Engineer: The target is UPF0235 protein DCY98_01505, from unclassified Nitrospinota: MVLNLKEDKNGVVFTVKVQPRSSKNEICGIYGDAVKIKLTSPPVEGEANESLINFLSKSLNICKGQIEIIGGHKSKNKLIKMRGVKRERIEECLKQ

The starting binder is a nanobody: EVQLVESGGGLVQAGGSLRLSCVASGIDIGESLLAWYRQPPGNERDWVATIVGSEKYYADSVKGRFTVSRDNAKNTLYLQMNSLEPEDTATYYCWDDDNQIWGQGTLVTVSS

Here is the predicted structure of the unmutated complex.
């Protein structure tokens, strides 16, 4: 399966599938056309979204302001935009 | 001045179709990240669809019924809405993420 990642002039866009109520925050790899991410947060929209942004900020060592949920705010399948990030950085994180 | 102007909203029966347009002026939308959002009466603005390059993304509630597209020659973003349901009643807005601007909105009312 290949990650459906689009690089535009301002950063990268890709889909995340969130699994809430997990034992730890974790990038699980590519599932279908998305990055699967486990979060400890409950499946409450605001808490899950905030937890996701915090986790991605720490995992990629970028500011929270570079990360935006641009779609799927109420869904486990969320569309993410990251500014100032290149495709290679995301792909490197996934290969770990 | 940069503007997005939506059109194509109106009253339609459940099961019907509408095509919304969003014409951009003062910018070239060619490779912009563009999106449709909607705000149901008395509710928050919800994401509907996004197009970036050739990639299209949809909210679960509209997947299979709505199609986002763009015509770069006309500098226009479209939303084709099929199999409309009363729950699709909302003001629809276009959004250009690169320029961080909203359109004025166009009202869609779906009657049962």
């Amino acid at each position: 399966m290949v990650l459906n990642l689009k690089e535009d002039k301002n950063g990268v866009v890709f889909t995340v599938k969130v699994q809430p109520r997990s034992s730890k925050n974790e990038i699980c790899g590519i599932y279908g056309d998305a990055v699967k991410i486990k979060l400890t947060s409950p499946p409450v929209e605001g808490e899950a979204n905030e937890s996701l942004i915090n986790f991605l900020s720490k995992s990629l060592n970028i500011c929270k302001g570079q990360i935006e949920i641009i779609g799927g705010h109420k869904s486990k399948n969320k569309l993410i935009k990251m500014r100032g990030v290149k495709r290679e950085r995301i792909e490197e994180c996934l290969k770990q | 001045e940069v503007q997005l102007v939506e059109s194509g909203g109106g009253l339609v029966q459940a099961g019907g179709s509408l095509r919304l347009s969003c014409v951009a002026s003062g910018i070239d939308i060619g490779e912009s990240l563009l999106a449709w959002y909607r705000q149901p009466p008395g509710n928050e603005r919800d994401w509907v669809a996004t197009i970036v390059g050739s990639e299209k993304y949809y909210a679960d509630s509209v997947k299979g019924r709505f199609t986002v597209s763009r015509d770069n020659a006309k500098n226009t973003l479209y939303l084709q809405m099929n199999s409309l349901e009363p729950e699709d009643t909302a003001t629809y807005y276009c959004w250009d993420d690169d320029n961080q601007i909203w359109g004025q909105g166009t009202l869609v009312t779906v009657s049962s």

How does it sit?

Analyst: Numbering each chain sequentially, without an antibody scheme, binder L33, Y37 and W47 gather around target strand residue I70. CDR2 meets target N4, K6 and L79, while CDR3 aspartates pair with target lysines. These structures and all the outcomes are computed, not measured.

Engineer: The first round is D98->A. Binder D98 forms salt bridges with target K9 and K81, hydrogen-bonds to N10 and lies near D8. Briefly, the effect on binding?

Analyst: Predicted to impair it. No reliable pose emerges; the lost polar contacts probably outweigh any relief from repulsion by target D8.

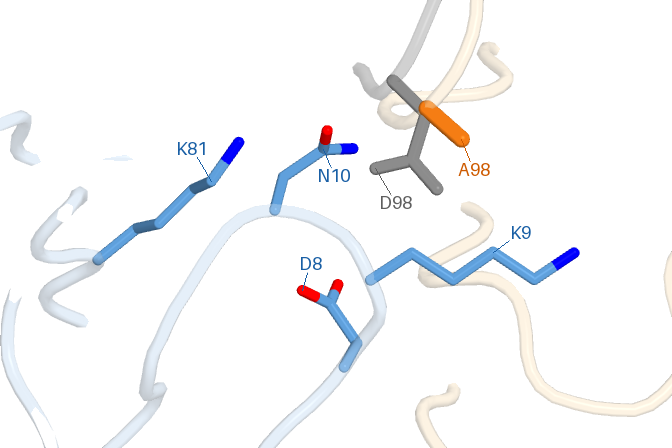
D98->A beside target D8, K9, N10 and K81, with the old side chain gray, the new one orange and target residues blue. The close-ups each come from a single predicted structure, whose polar contacts are dashed; a bond that most other predictions lack is treated as absent in the text.

Engineer: Binder V52 rests against target K6. Is V52->L worth pursuing?

Analyst: Yes, it is predicted to bind better and becomes the baseline. Leucine keeps target K6 and adds D8 and V13, so its extra length likely fills spare room.

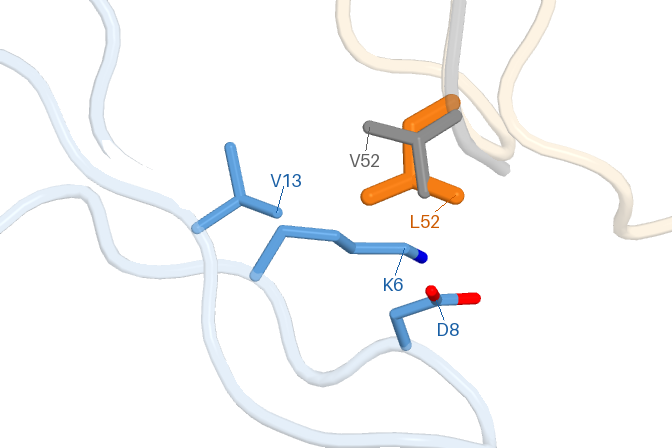
V52->L with target K6, D8 and V13.

Engineer: Binder S54 has no lasting target contact. Which way, if any, would S54->P move binding?

Analyst: Sharply downward in the prediction, with no dependable pose. Proline may constrain the CDR2 backbone into an unsuitable shape.

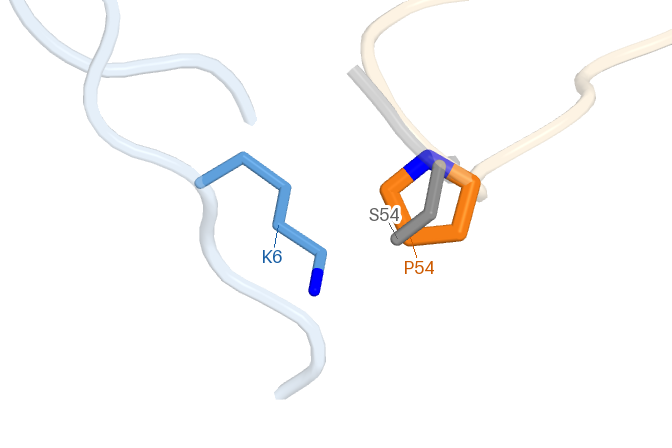
S54->P with target K6.

Engineer: Binder S32, in CDR1, also lacks a stable contact. Your call on S32->R: keep, cut or indifferent?

Analyst: Indifferent; computed binding is about flat, so serine stays. Arginine finds no regular partner, and binder D98 loses its bridge to target K81.

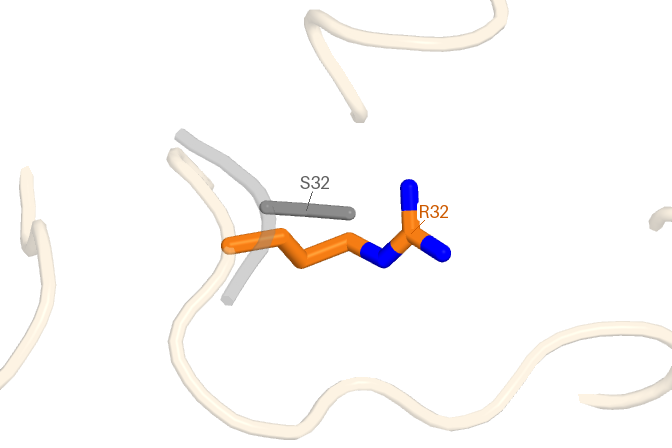
S32->R, with no target residue close enough to draw.

Engineer: Next come E55->S, K56->T, Y57->F and Q100->K together. Binder E55 hydrogen-bonds to target N4 and touches K6, Y57 meets target L79, and the other two have no settled contacts. Stronger binder, weaker binder or no change?

Analyst: A stronger predicted binder, and all four carry forward. S55 retains target K6, the T56 backbone bonds to target N4, and F57 spreads over target N4, V13 and L79. That may outweigh placing K100 near the positive target K81, but no single mutation can be credited.

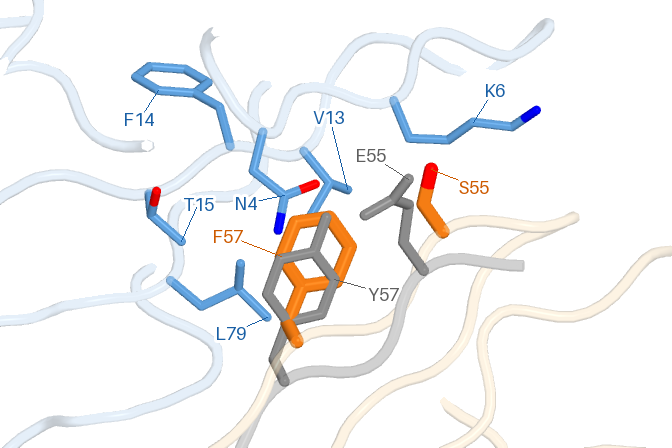
Y57->F and E55->S with target residues including N4, K6, V13 and L79.

Engineer: Binder G53 just grazes target K6. Briefly, G53->F and binding?

Analyst: Impairs it greatly, as modelled. The nanobody adopts another pose, with F53 against target G72 and S75. The original arrangement probably needs glycine's smallness or flexibility.

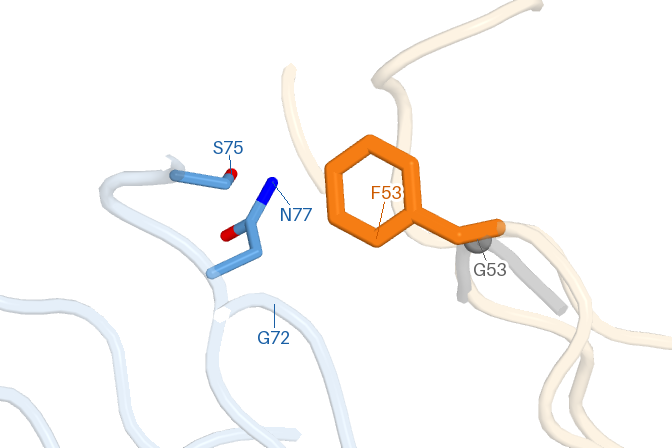
G53->F with target G72, S75 and N77, the old binder overlaid on the new pose.

Engineer: Binder D97 pairs with target K81 but sits near the like-charged E68. Is D97->Y worth pursuing?

Analyst: No, it is predicted to bind worse than the baseline. Tyrosine lies against target I70, while binder L33 loses its packing there. The new contact may not repay that loss and the missing salt bridge.

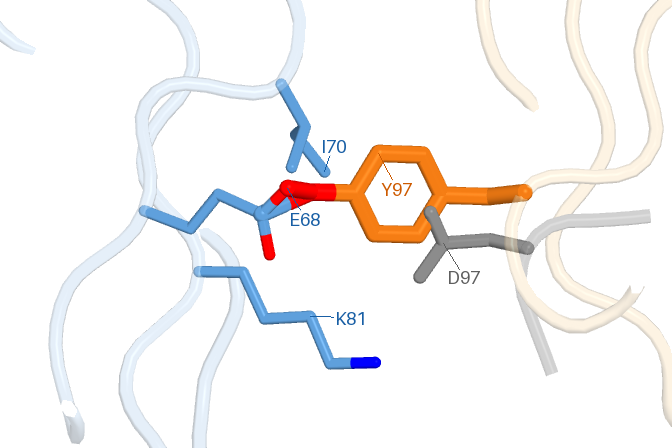
D97->Y with target E68, I70 and K81.

Engineer: Binder S32 still has no stable partner. In what direction would S32->R move binding on this baseline?

Analyst: Upward, by the prediction, so R32 is kept. It again makes no lasting contact, so the contacts don't explain the gain.

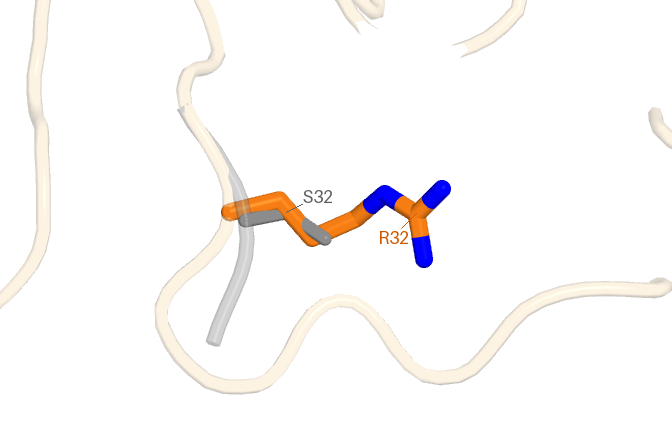
S32->R, with no target residue within drawing range.

Engineer: Binder K100 sits near target K81, positive beside positive. Keep, cut or indifferent on K100->E?

Analyst: Cut; expected binding worsens greatly. Glutamate gains no consistent partner, and binder T56 loses its backbone bond to target N4. Reversing a charge does not guarantee a salt bridge.

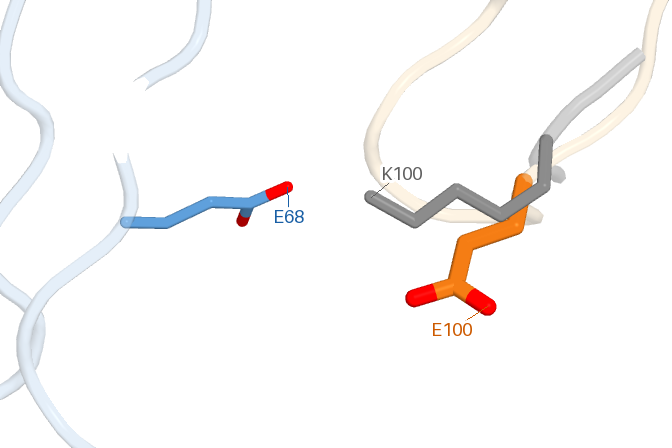
K100->E with target E68.

Engineer: Now S54->D, S55->W, D97->M and K100->N. Binder S54 brushes target K6 and S55 rests on it; D97 bridges to target K81, with binder K100 nearby. Which bin: stronger, weaker or unchanged?

Analyst: Much weaker in the prediction, without a trustworthy pose. Tryptophan's bulk or the lost bridge could contribute, but the causes can't be separated.

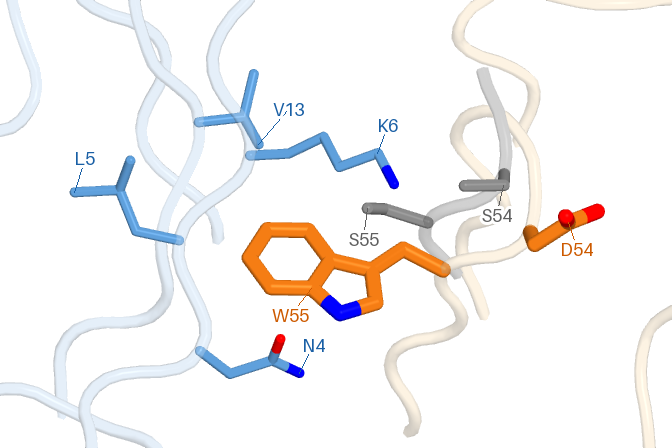
S55->W and S54->D with target N4, L5, K6 and V13.

Engineer: Binder L33 lightly contacts target V13, I70 and K81. Briefly, what does L33->R do to binding?

Analyst: Predicted to impair it severely, and no clear pose forms. A long, positive side chain likely suits neither the two hydrophobic neighbours nor the lysine.

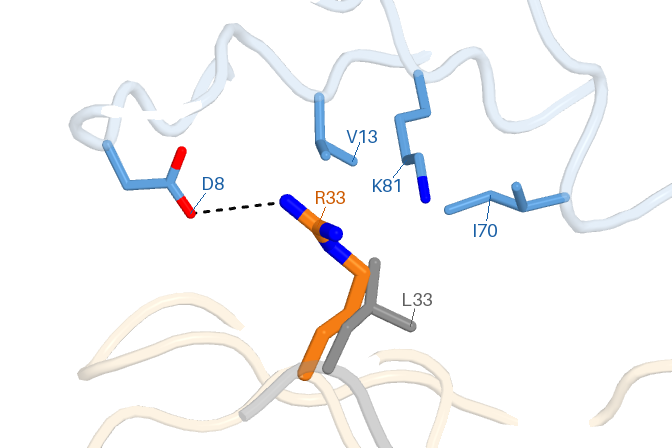
L33->R with target D8, V13, I70 and K81.

Engineer: Binder D28 has no regular target contact, and D97 still pairs with target K81 near E68. Is D28->T with D97->Y worth pursuing?

Analyst: Yes, modelled binding improves, and both join the baseline. Y97 presses against target I70 and hydrogen-bonds to its backbone, while binder L33 gains packing against target K81. Tyrosine alone loses on the earlier baseline, so T28 or R32 may help it settle, though neither holds the target directly.

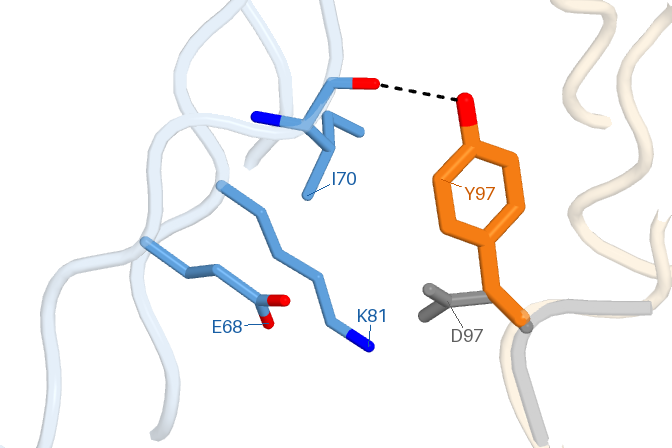
D97->Y with target E68, I70 and K81.

Engineer: This round combines L33->I, S54->D, F57->Y and Y97->D. Binder L33 contacts target I70 and K81, S54 skims target K6, F57 covers target N4, V13 and L79, and Y97 holds target I70. Which way does binding move?

Analyst: Downward, as computed. I33 keeps leucine's partners, and D54 and D97 form salt bridges with target K6 and K81 respectively. However, Y57 misses target N4, and position 97 releases target I70. The added charge pairs apparently don't compensate.

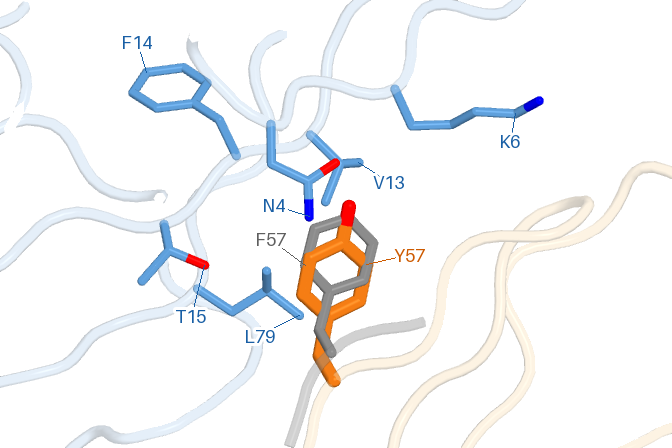
F57->Y with target residues including N4, V13 and L79.

Engineer: Take L33->F, L52->P, S54->D and Y97->D. Binder L52 touches target K6, D8 and V13; the others start as in the previous round. Keep, cut or indifferent?

Analyst: Cut; predicted binding falls steeply. P52 retains only target K6, which D54 merely grazes. F33 meets target V13 and I70, and D97 trades target I70 for K81. Reduced CDR2 packing is one plausible cause among several.

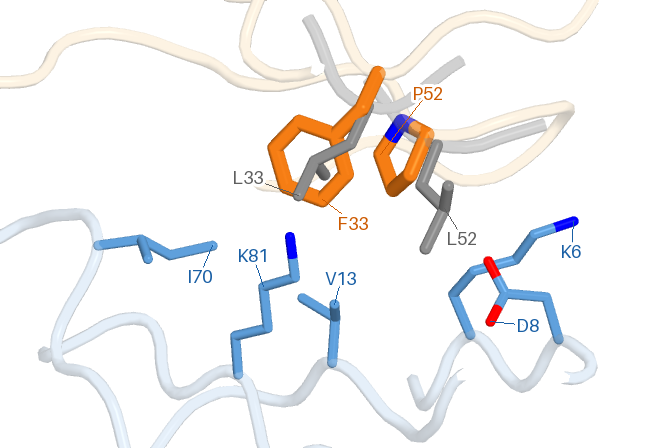
L33->F and L52->P with target K6, D8, V13, I70 and K81.

Engineer: F57->A removes the ring covering target N4, V13 and L79. Stronger, weaker or no change?

Analyst: A far weaker binder is predicted. The pose shifts, A57 touches target T15, and binder T50 leaves target L79. The ring seems to anchor CDR2 on the hydrophobic strand surface.

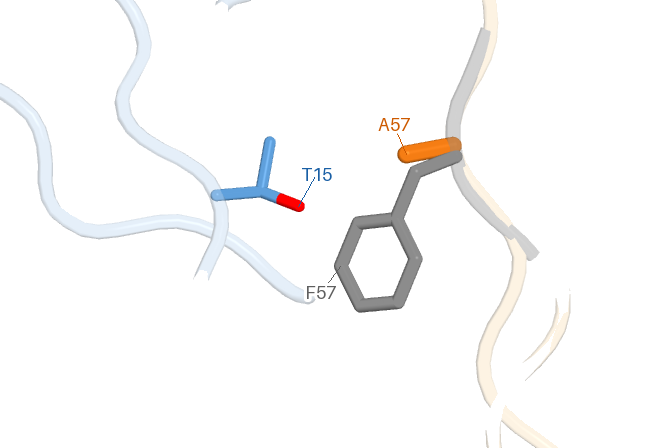
F57->A with target T15, the old binder overlaid on the new pose.

Engineer: Binder L33 still lies against target I70 and K81. Briefly, L33->F alone and binding?

Analyst: Impairs it, in the prediction. F33 keeps target I70 but loses K81, and the design falls behind despite new polar contacts from binder Y58 and D60. A rigid ring probably fits here less well than leucine.

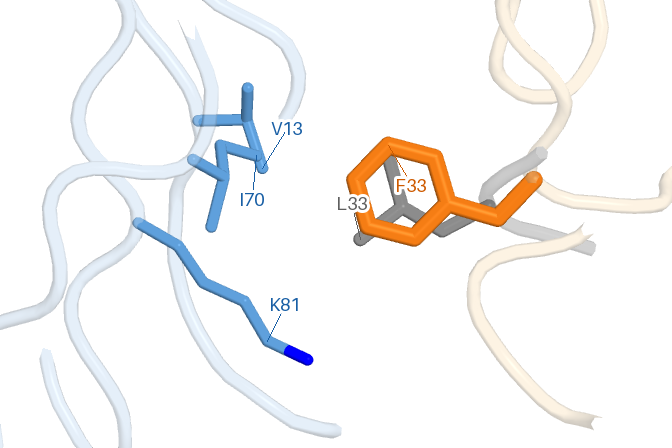
L33->F with target V13, I70 and K81.

Engineer: Binder S55 leans on target K6. Is S55->N worth pursuing?

Analyst: Yes, it is expected to bind better and becomes the baseline. Asparagine keeps that contact and adds hydrogen bonds to target N4 and the L5 backbone. Its amide likely reaches partners that serine cannot.

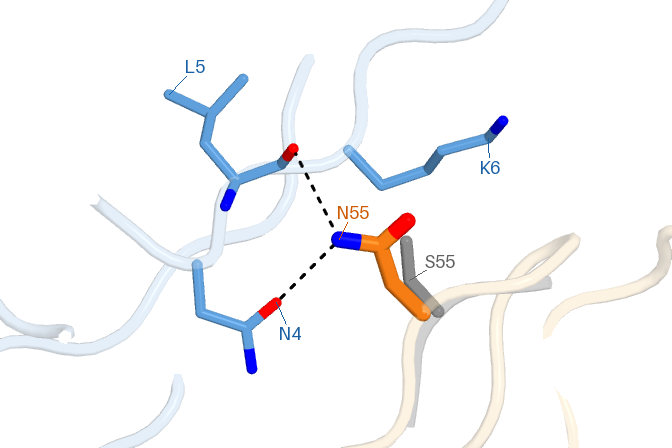
S55->N with target N4, L5 and K6.

Engineer: Which design is best overall?

Analyst: The one carrying D28->T, S32->R, V52->L, E55->N, K56->T, Y57->F, D97->Y and Q100->K. Its interface is confidently modelled, and its predicted binding is far better than the start's: EVQLVESGGGLVQAGGSLRLSCVASGITIGERLLAWYRQPPGNERDWVATILGSNTFYADSVKGRFTVSRDNAKNTLYLQMNSLEPEDTATYYCWDYDNKIWGQGTLVTVSS

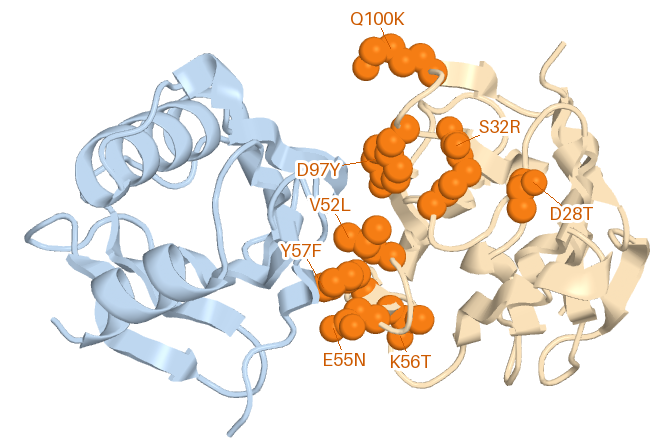
The final complex, with the target pale blue, the binder pale orange and side chains that differ from the start as orange spheres.

Engineer: So what does this target want from a binder?

Analyst: The predictions favor hydrophobic cover for target strand residues V13, I70 and L79, supplied by binder L33, W47, L52 and F57. They also favor hydrogen bonds beside that patch: binder N55 and the T56 backbone to target N4, and binder Y37 and Y97 to the target I70 backbone. Y97 comes out ahead only alongside T28 and R32. Around these, binder E44 and D46 pair with target K74, and binder D98 with target K81.

They argue against proline in CDR2, bulk at binder 53, arginine or phenylalanine at 33, glutamate at 100, and trimming 57 or 98 to alanine. Extra salt bridges appear a poor trade when they cost aromatic packing.